A minibinder for a CBS domain-containing protein from Ruania

The target is a CBS domain-containing protein from Ruania, possibly a single domain of it.

Target sequence: MTTDDAQPLADQTCENPSIGHDEARDRTVGEVMVKRPKTLPLNASVAEAREFFTNPKVLTAVLVEGEEFAGLLDRDTLPDWEPGADSVAVYARTAVPTITPDRPVSDAVELMKGEDLLRLVVLDQDGRTLRGLLCIDHDRTGFCQGS

Starting minibinder, 94 residues: SNALFRALIALLERMKTGGTPEERLRGAKKVVRNVLQAPGMELSRRQMRELLEVIYDVFTPDEFEEIVEVMEESLSPRQLRLFRKVLAEFRRQQ

Structure prediction before any mutation:
């Protein structure tokens, strides 16, 4: 039995949106989001985080503990002089806006516009389990879903 | 937790020798804010004093005041009330 998780990793830079704003308007967050965003464990080393940020257009990483959201790691918080063996946990930004997958995309768009976000963390109803990442392009013309 | 607080203290101590002064100040403000806003993070009086001591040792007086402003912005109302008492005591001892 072939596994459905063979899909390419999501393009979290969102330079080429896969669904336009008008088409997405009537859908839920869960239907539009990146379902398998690239993540780092909260206990990742600085060296592992630097590897994650090899692409200079990737500005933020999603941190997890197992399946639970543990924070966002911003590239510009991680200094070049920090020893590679140290943990990234001290850099985690946890007080961030979130949404659930069953909400309409219109709610997400309002929230993302109001908070000036291009990425919105999608959590389960428990407020902890990572379900995905809503990714809008820089010009806010569409969303990236996983390719 | 106490582990995250220990990591913050250690990072601030390393900032004495890492990066440019501007990079260190910007980095310190971000990590202090992030740690103080972490779920379940509540500092004791002793931890607040320890944090003030390391910032005072590593940064200039003007930079210290900028980081204190970030601490005040990042703490819950309850923690802020405690912090203001600790800060007043700290300043008298300097």
């Amino acid at each position: 039995m072939t596994t459905d998780d063979a899909q390419p990793l999501a393009d979290q830079t969102c330079e080429n949106p896969s669904i336009g704003h008008d088409e997405a308007r009537d859908r839920t967050v869960g239907e539009v989001m990146v379902k398998r965003p690239k993540t780092l464990p909260l206990n990742a080393s600085v060296a592992e985080a630097r590897e994650f940020f090899t692409n200079p257009k990737v500005l933020t990483a999603v941190l997890v503990e197992g399946e639970e959201f543990a924070g966002l790691l911003d590239r510009d918080t991680l200094p070049d002089w920090e020893p590679g063996a140290d943990s990234v946990a001290v850099y985690a930004r946890t007080a961030v806006p979130t949404i659930t997958p069953d909400r309409p995309v219109s709610d997400a768009v309002e929230l993302m516009k109001g908070e000036d976000l291009l990425r919105l963390v999608v959590l389960d109803q428990d407020g902890r389990t990572l379900r995905g990442l809503l990714c809008i392009d820089h010009d806010r013309t569409g969303f990236c879903q996983g390719s | 937790s106490n582990a995250l607080f220990r990591a913050l203290i250690a990072l601030l101590e390393r900032m004495k020798t890492g990066g440019t002064p501007e990079e260190r100040l910007r980095g310190a403000k971000k990590v202090v804010r992030n740690v103080l806003q972490a779920p379940g993070m509540e500092l004791s009086r002793r931890q607040m004093r320890e944090l003030l001591e390391v910032i005072y040792d590593v940064f200039t007086p003007d930079e210290f005041e900028e980081i204190v402003e970030v601490m005040e912005e990042s703490l819950s109302p309850r923690q802020l009330r405690l912090f203001r008492k600790v800060l007043a005591e700290f300043r008298r001892q300097q």

The site combines a helical stretch of the target, carrying V90 and Y91, with loops carrying W81, the acidic E82 and D86, and T94. The binder meets it mainly through helices 1 and 2. All structures and binding effects here are computed, not measured. Each trial makes one mutation in the parent sequence, meaning the best binder so far.

1. Q: Would you expect L11Q, in helix 1, to destabilise the binder–target complex? A: Yes, the predicted loss is large, so leucine stays. L11 lies against the target's W81, V90 and Y91, whereas the glutamine variant cannot be placed reliably on the target. A polar amide probably suits this hydrophobic patch poorly, since burying it costs hydrogen bonds to water.

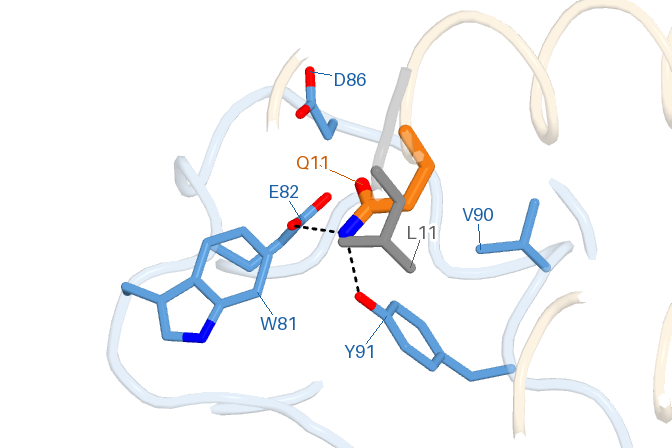
L11Q, with the old side chain gray, the new one orange, and target residues W81, E82, D86, V90 and Y91 blue. Each close-up shows one of several predicted models, with close polar atoms joined by dashes; some don't hold up in repeat predictions, and the text doesn't count them.

2. Q: What does A7Q, also in helix 1, do to predicted affinity? A: It raises it, and Q7 enters the parent sequence. Alanine only grazes the target's V90. Glutamine rests against that valine and hydrogen-bonds to the backbone of target S87, so its extra reach and polar tip both seem useful.

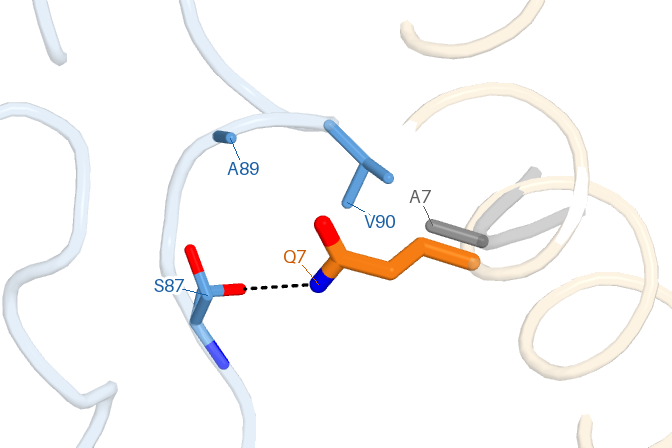
A7Q beside target residues S87, A89 and V90.

3. Q: Is it true that L8A would leave binding unaffected? A: No, predicted binding drops sharply, and L8 is kept. Either side chain at this helix 1 position only brushes the target's V90, but with alanine the binder's V35 loses its packing against V90. Leucine may support the arrangement of the binder's own helices.

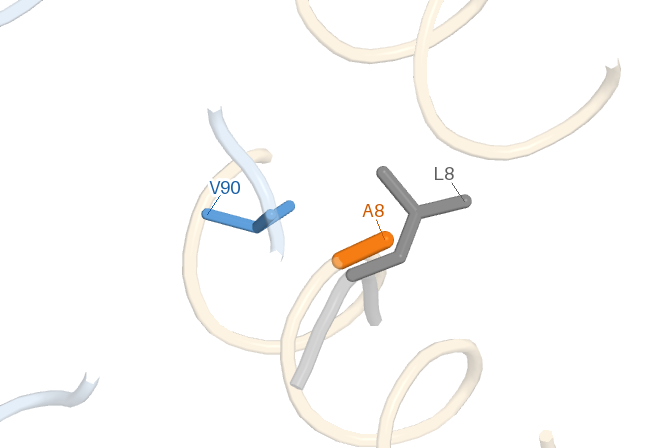
L8A beside target residue V90.

4. Q: Can the Q7W variant out-bind the parent sequence? A: No, it is predicted to fall far short, so Q7 remains. Where glutamine engages the target's S87 and V90, tryptophan yields no dependable model of the complex. Its bulky indole may not fit where the slender amide does.

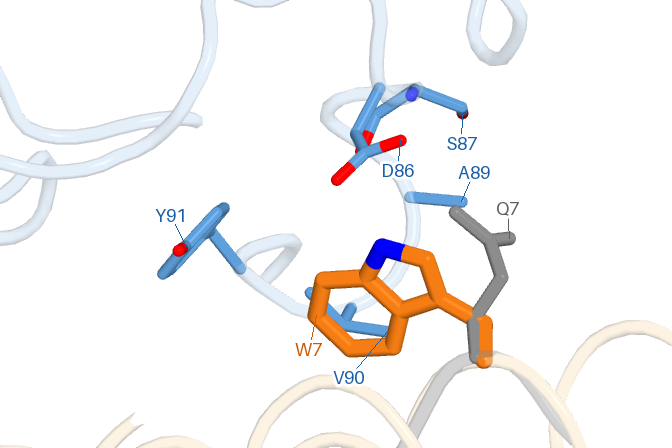
Q7W laid onto the parent's pose, with target residues D86, S87, A89, V90 and Y91.

5. Q: Would N34I, in helix 2, count as an affinity-maturing mutation? A: No, it severely erodes computed affinity and is dropped. N34 hydrogen-bonds to the backbone of target Y91 and sits against A92 and R93. The variant's binding mode is uncertain, but an isoleucine side chain cannot make that bond, which plausibly contributes to the loss.

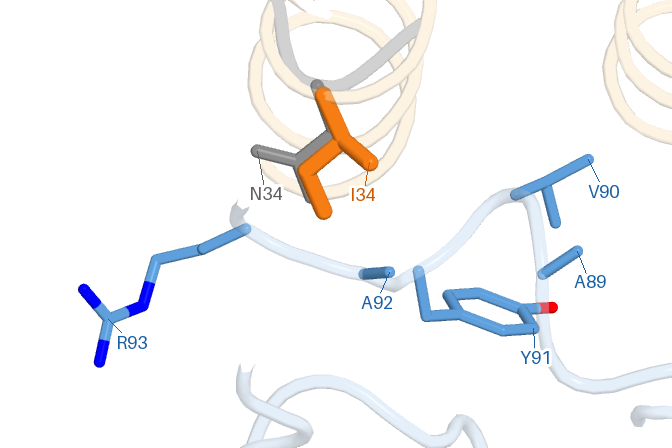
N34I laid onto the parent's pose, with target residues A89, V90, Y91, A92 and R93.

6. Q: Does V35W, next along helix 2, weaken binding? A: Yes, greatly in the prediction, so valine stays. V35 fits against the target's V90, which tryptophan hardly contacts. The binder's N34 also loses its hydrogen bond to target Y91 and its contact with A92, while binder Q37 loses its backbone hydrogen bond to target T94. The large ring probably displaces this stretch of helix.

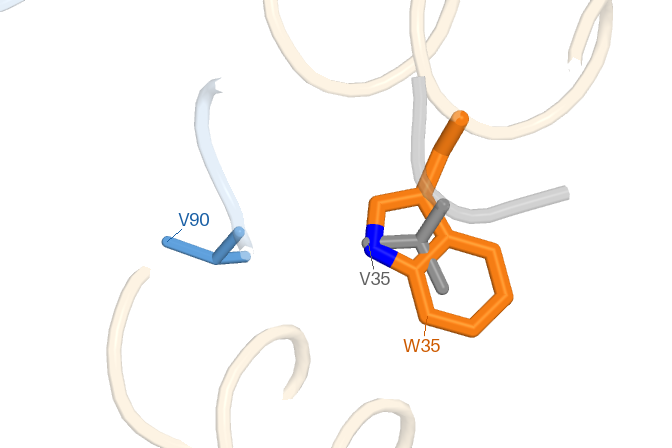
V35W beside target residue V90.

7. Q: Would you expect L8V to destabilise the complex? A: Yes, the modelled complex is much less stable, and leucine is retained. Valine makes more contact with the target's V90 than leucine does. However, binder V35 comes away from V90, and binder Q37 loses its hold on target T94 and A95. As with alanine, a smaller residue here costs contacts on helix 2, suggesting a structural role for L8.

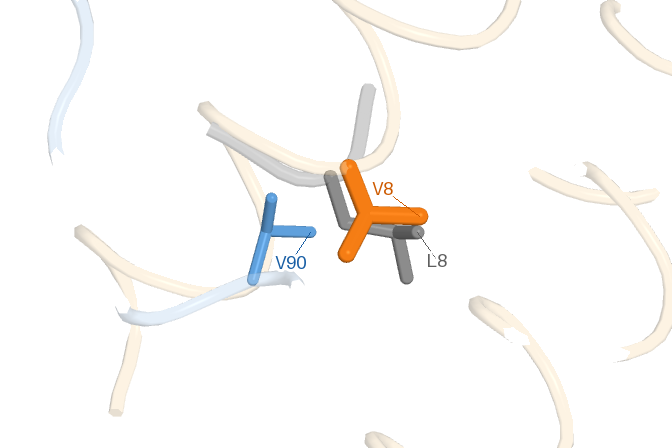
L8V beside target residue V90.

8. Q: What does Q7F do to predicted affinity? A: It lowers it a great deal, so Q7 stays. Phenylalanine preserves the contact with target V90 but gives up the hydrogen bond to S87. Taken with alanine and tryptophan, this suggests that the position favors a flexible polar side chain able to reach the target's backbone.

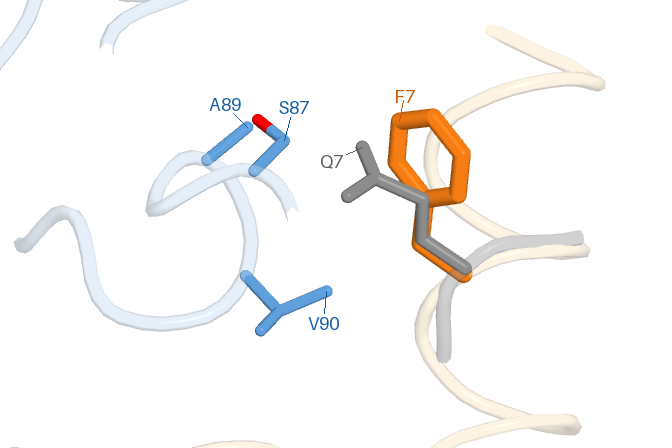
Q7F beside target residues S87, A89 and V90.

9. Q: Is it true that G18Q, in the loop after helix 1, would leave binding unaffected? A: No, binding is predicted to rise, and Q18 joins the parent sequence. Glycine scarcely reaches the target's W81, while glutamine lies against it. Covering more of that broad aromatic side chain is the likely benefit.

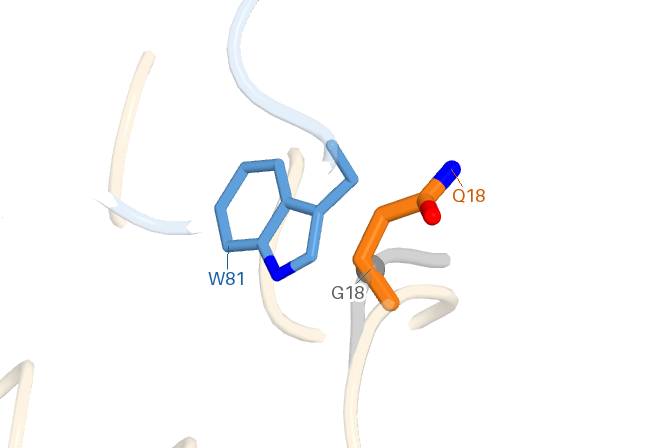
G18Q beside target residue W81.

10. Q: Can the M15Q variant out-bind the parent sequence? A: No, its computed binding falls short, and M15 remains. Both residues meet the target's W81 from helix 1, so the contacts alone do not explain the difference. Methionine's more hydrophobic chain may be the better partner for this part of the ring.

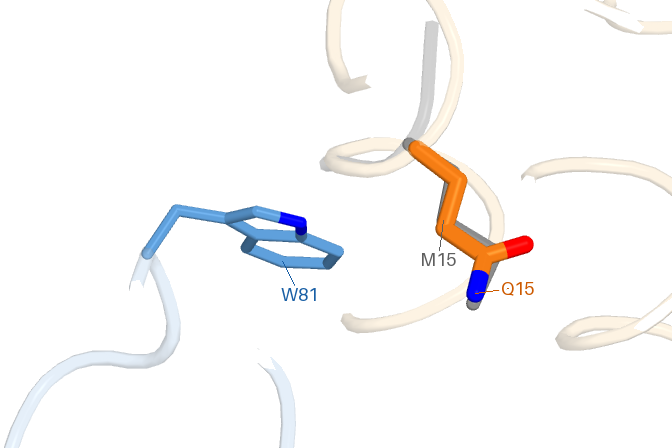
M15Q beside target residue W81.

11. Q: Would G27I, in helix 2, count as affinity-maturing? A: Yes, predicted affinity improves, and I27 is carried forward. Glycine has no lasting contact with the target, whereas isoleucine settles against its P79. Binder R14 also gains contact with target P83, and binder E23 gains a hydrogen bond to target W81. A hydrophobic side chain probably fills space beside the proline ring and helps seat the neighbouring loop.

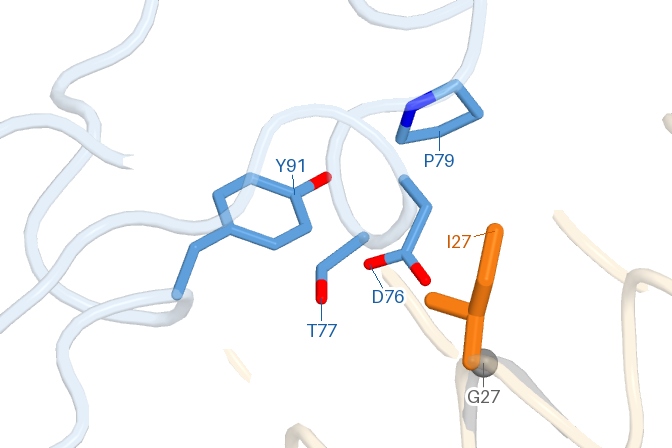
G27I beside target residues D76, T77, P79 and Y91.

12. Q: Does I27L weaken binding? A: No, modelled binding looks about the same, and the parent sequence keeps I27. Leucine retains the contact with target P79 and adds T77, W81 and Y91. Touching more residues need not help, and either aliphatic side chain seems to fill the space adequately.

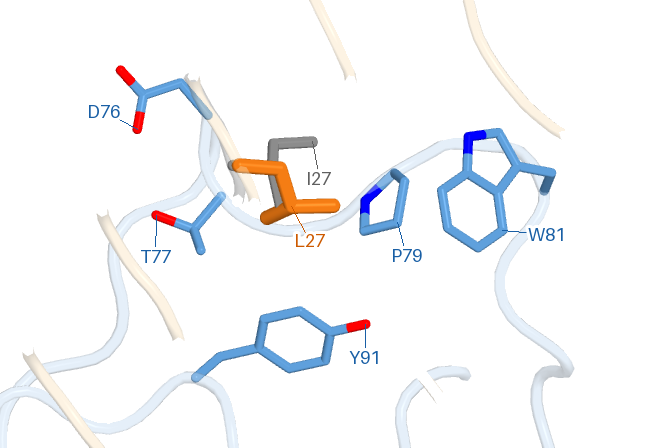
I27L beside target residues D76, T77, P79, W81 and Y91.

13. Q: Would you expect Q18R to destabilise the complex? A: No, predicted stability is essentially unchanged, so Q18 stays. Arginine still lies against the target's W81 and adds a hydrogen bond to its backbone, but binder R14 loses contact with target P83. These changes may cancel, or covering W81 may be most of what this position offers.

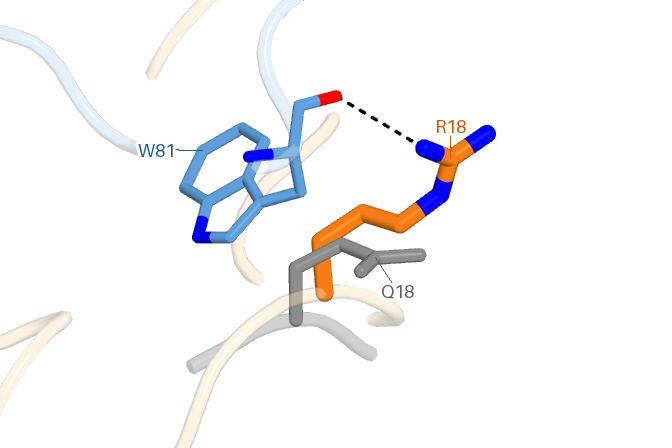
Q18R beside target residue W81.

14. Q: What does I27S do to predicted affinity? A: It lowers it, and isoleucine is kept. Serine loses target P79 and finds no consistent partner. Three other binder residues lose interactions too: E23 its hydrogen bond to target W81, R26 its hydrogen bond to the backbone of target D76, and K30 its packing against target T77. Like glycine, serine appears too small to support this region.

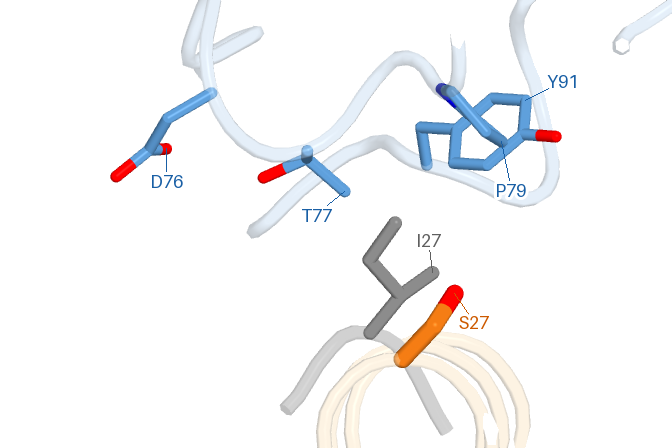
I27S beside target residues D76, T77, P79 and Y91.

15. Q: Is it true that E23D, in helix 2, would leave binding unaffected? A: Yes, computed binding is much the same, and E23 remains. The shorter aspartate loses the hydrogen bond to target W81 and makes no persistent contact. That bond therefore seems to contribute little, perhaps because water can replace it.

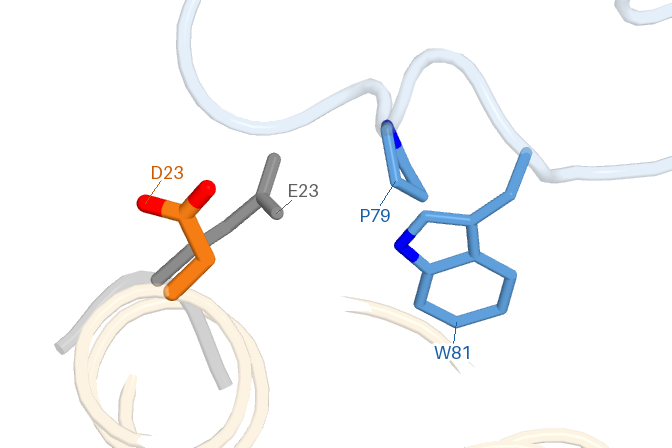
E23D beside target residues P79 and W81.

The best design overall is the one from trial 11, carrying A7Q, G18Q and G27I. It is predicted to bind far better than the starting design, and its interface is modelled with confidence.

Final sequence: SNALFRQLIALLERMKTQGTPEERLRIAKKVVRNVLQAPGMELSRRQMRELLEVIYDVFTPDEFEEIVEVMEESLSPRQLRLFRKVLAEFRRQQ

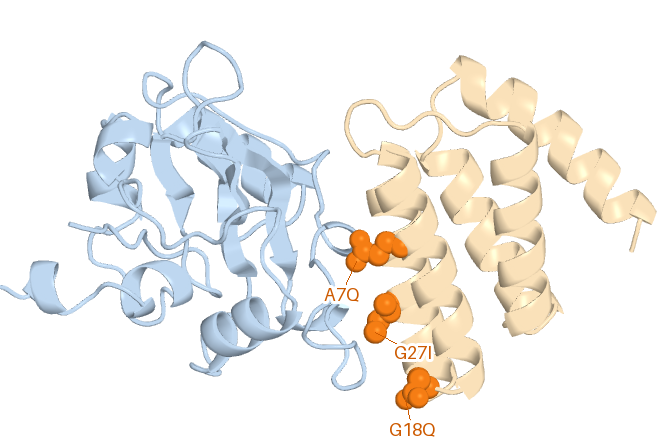
The whole final complex, with the target pale blue, the binder pale orange, and the side chains that differ from the start as orange spheres.

What, then, does this target want from a binder? The predictions favor a hydrophobic centre, with binder L11 against target W81, V90 and Y91, M15 against W81, and a compact V35 against V90. Leucine at binder position 8 appears to support that arrangement. Nearby, they favor isoleucine or leucine at position 27 against target P79, and glutamine or arginine at position 18 against W81.

The favored polar side chains Q7 and N34 reach the target's backbone at S87 and Y91 respectively. The final model also has salt bridges from binder R14 to target E82 and D86, and from binder K30 to target D76, though no trial tests them directly. Binder position 23 accepts either acidic residue.

The predictions argue against aromatic rings at binder position 7, tryptophan at 35, glutamine at 11 or 15, isoleucine at 34, and smaller side chains at 8 or 27.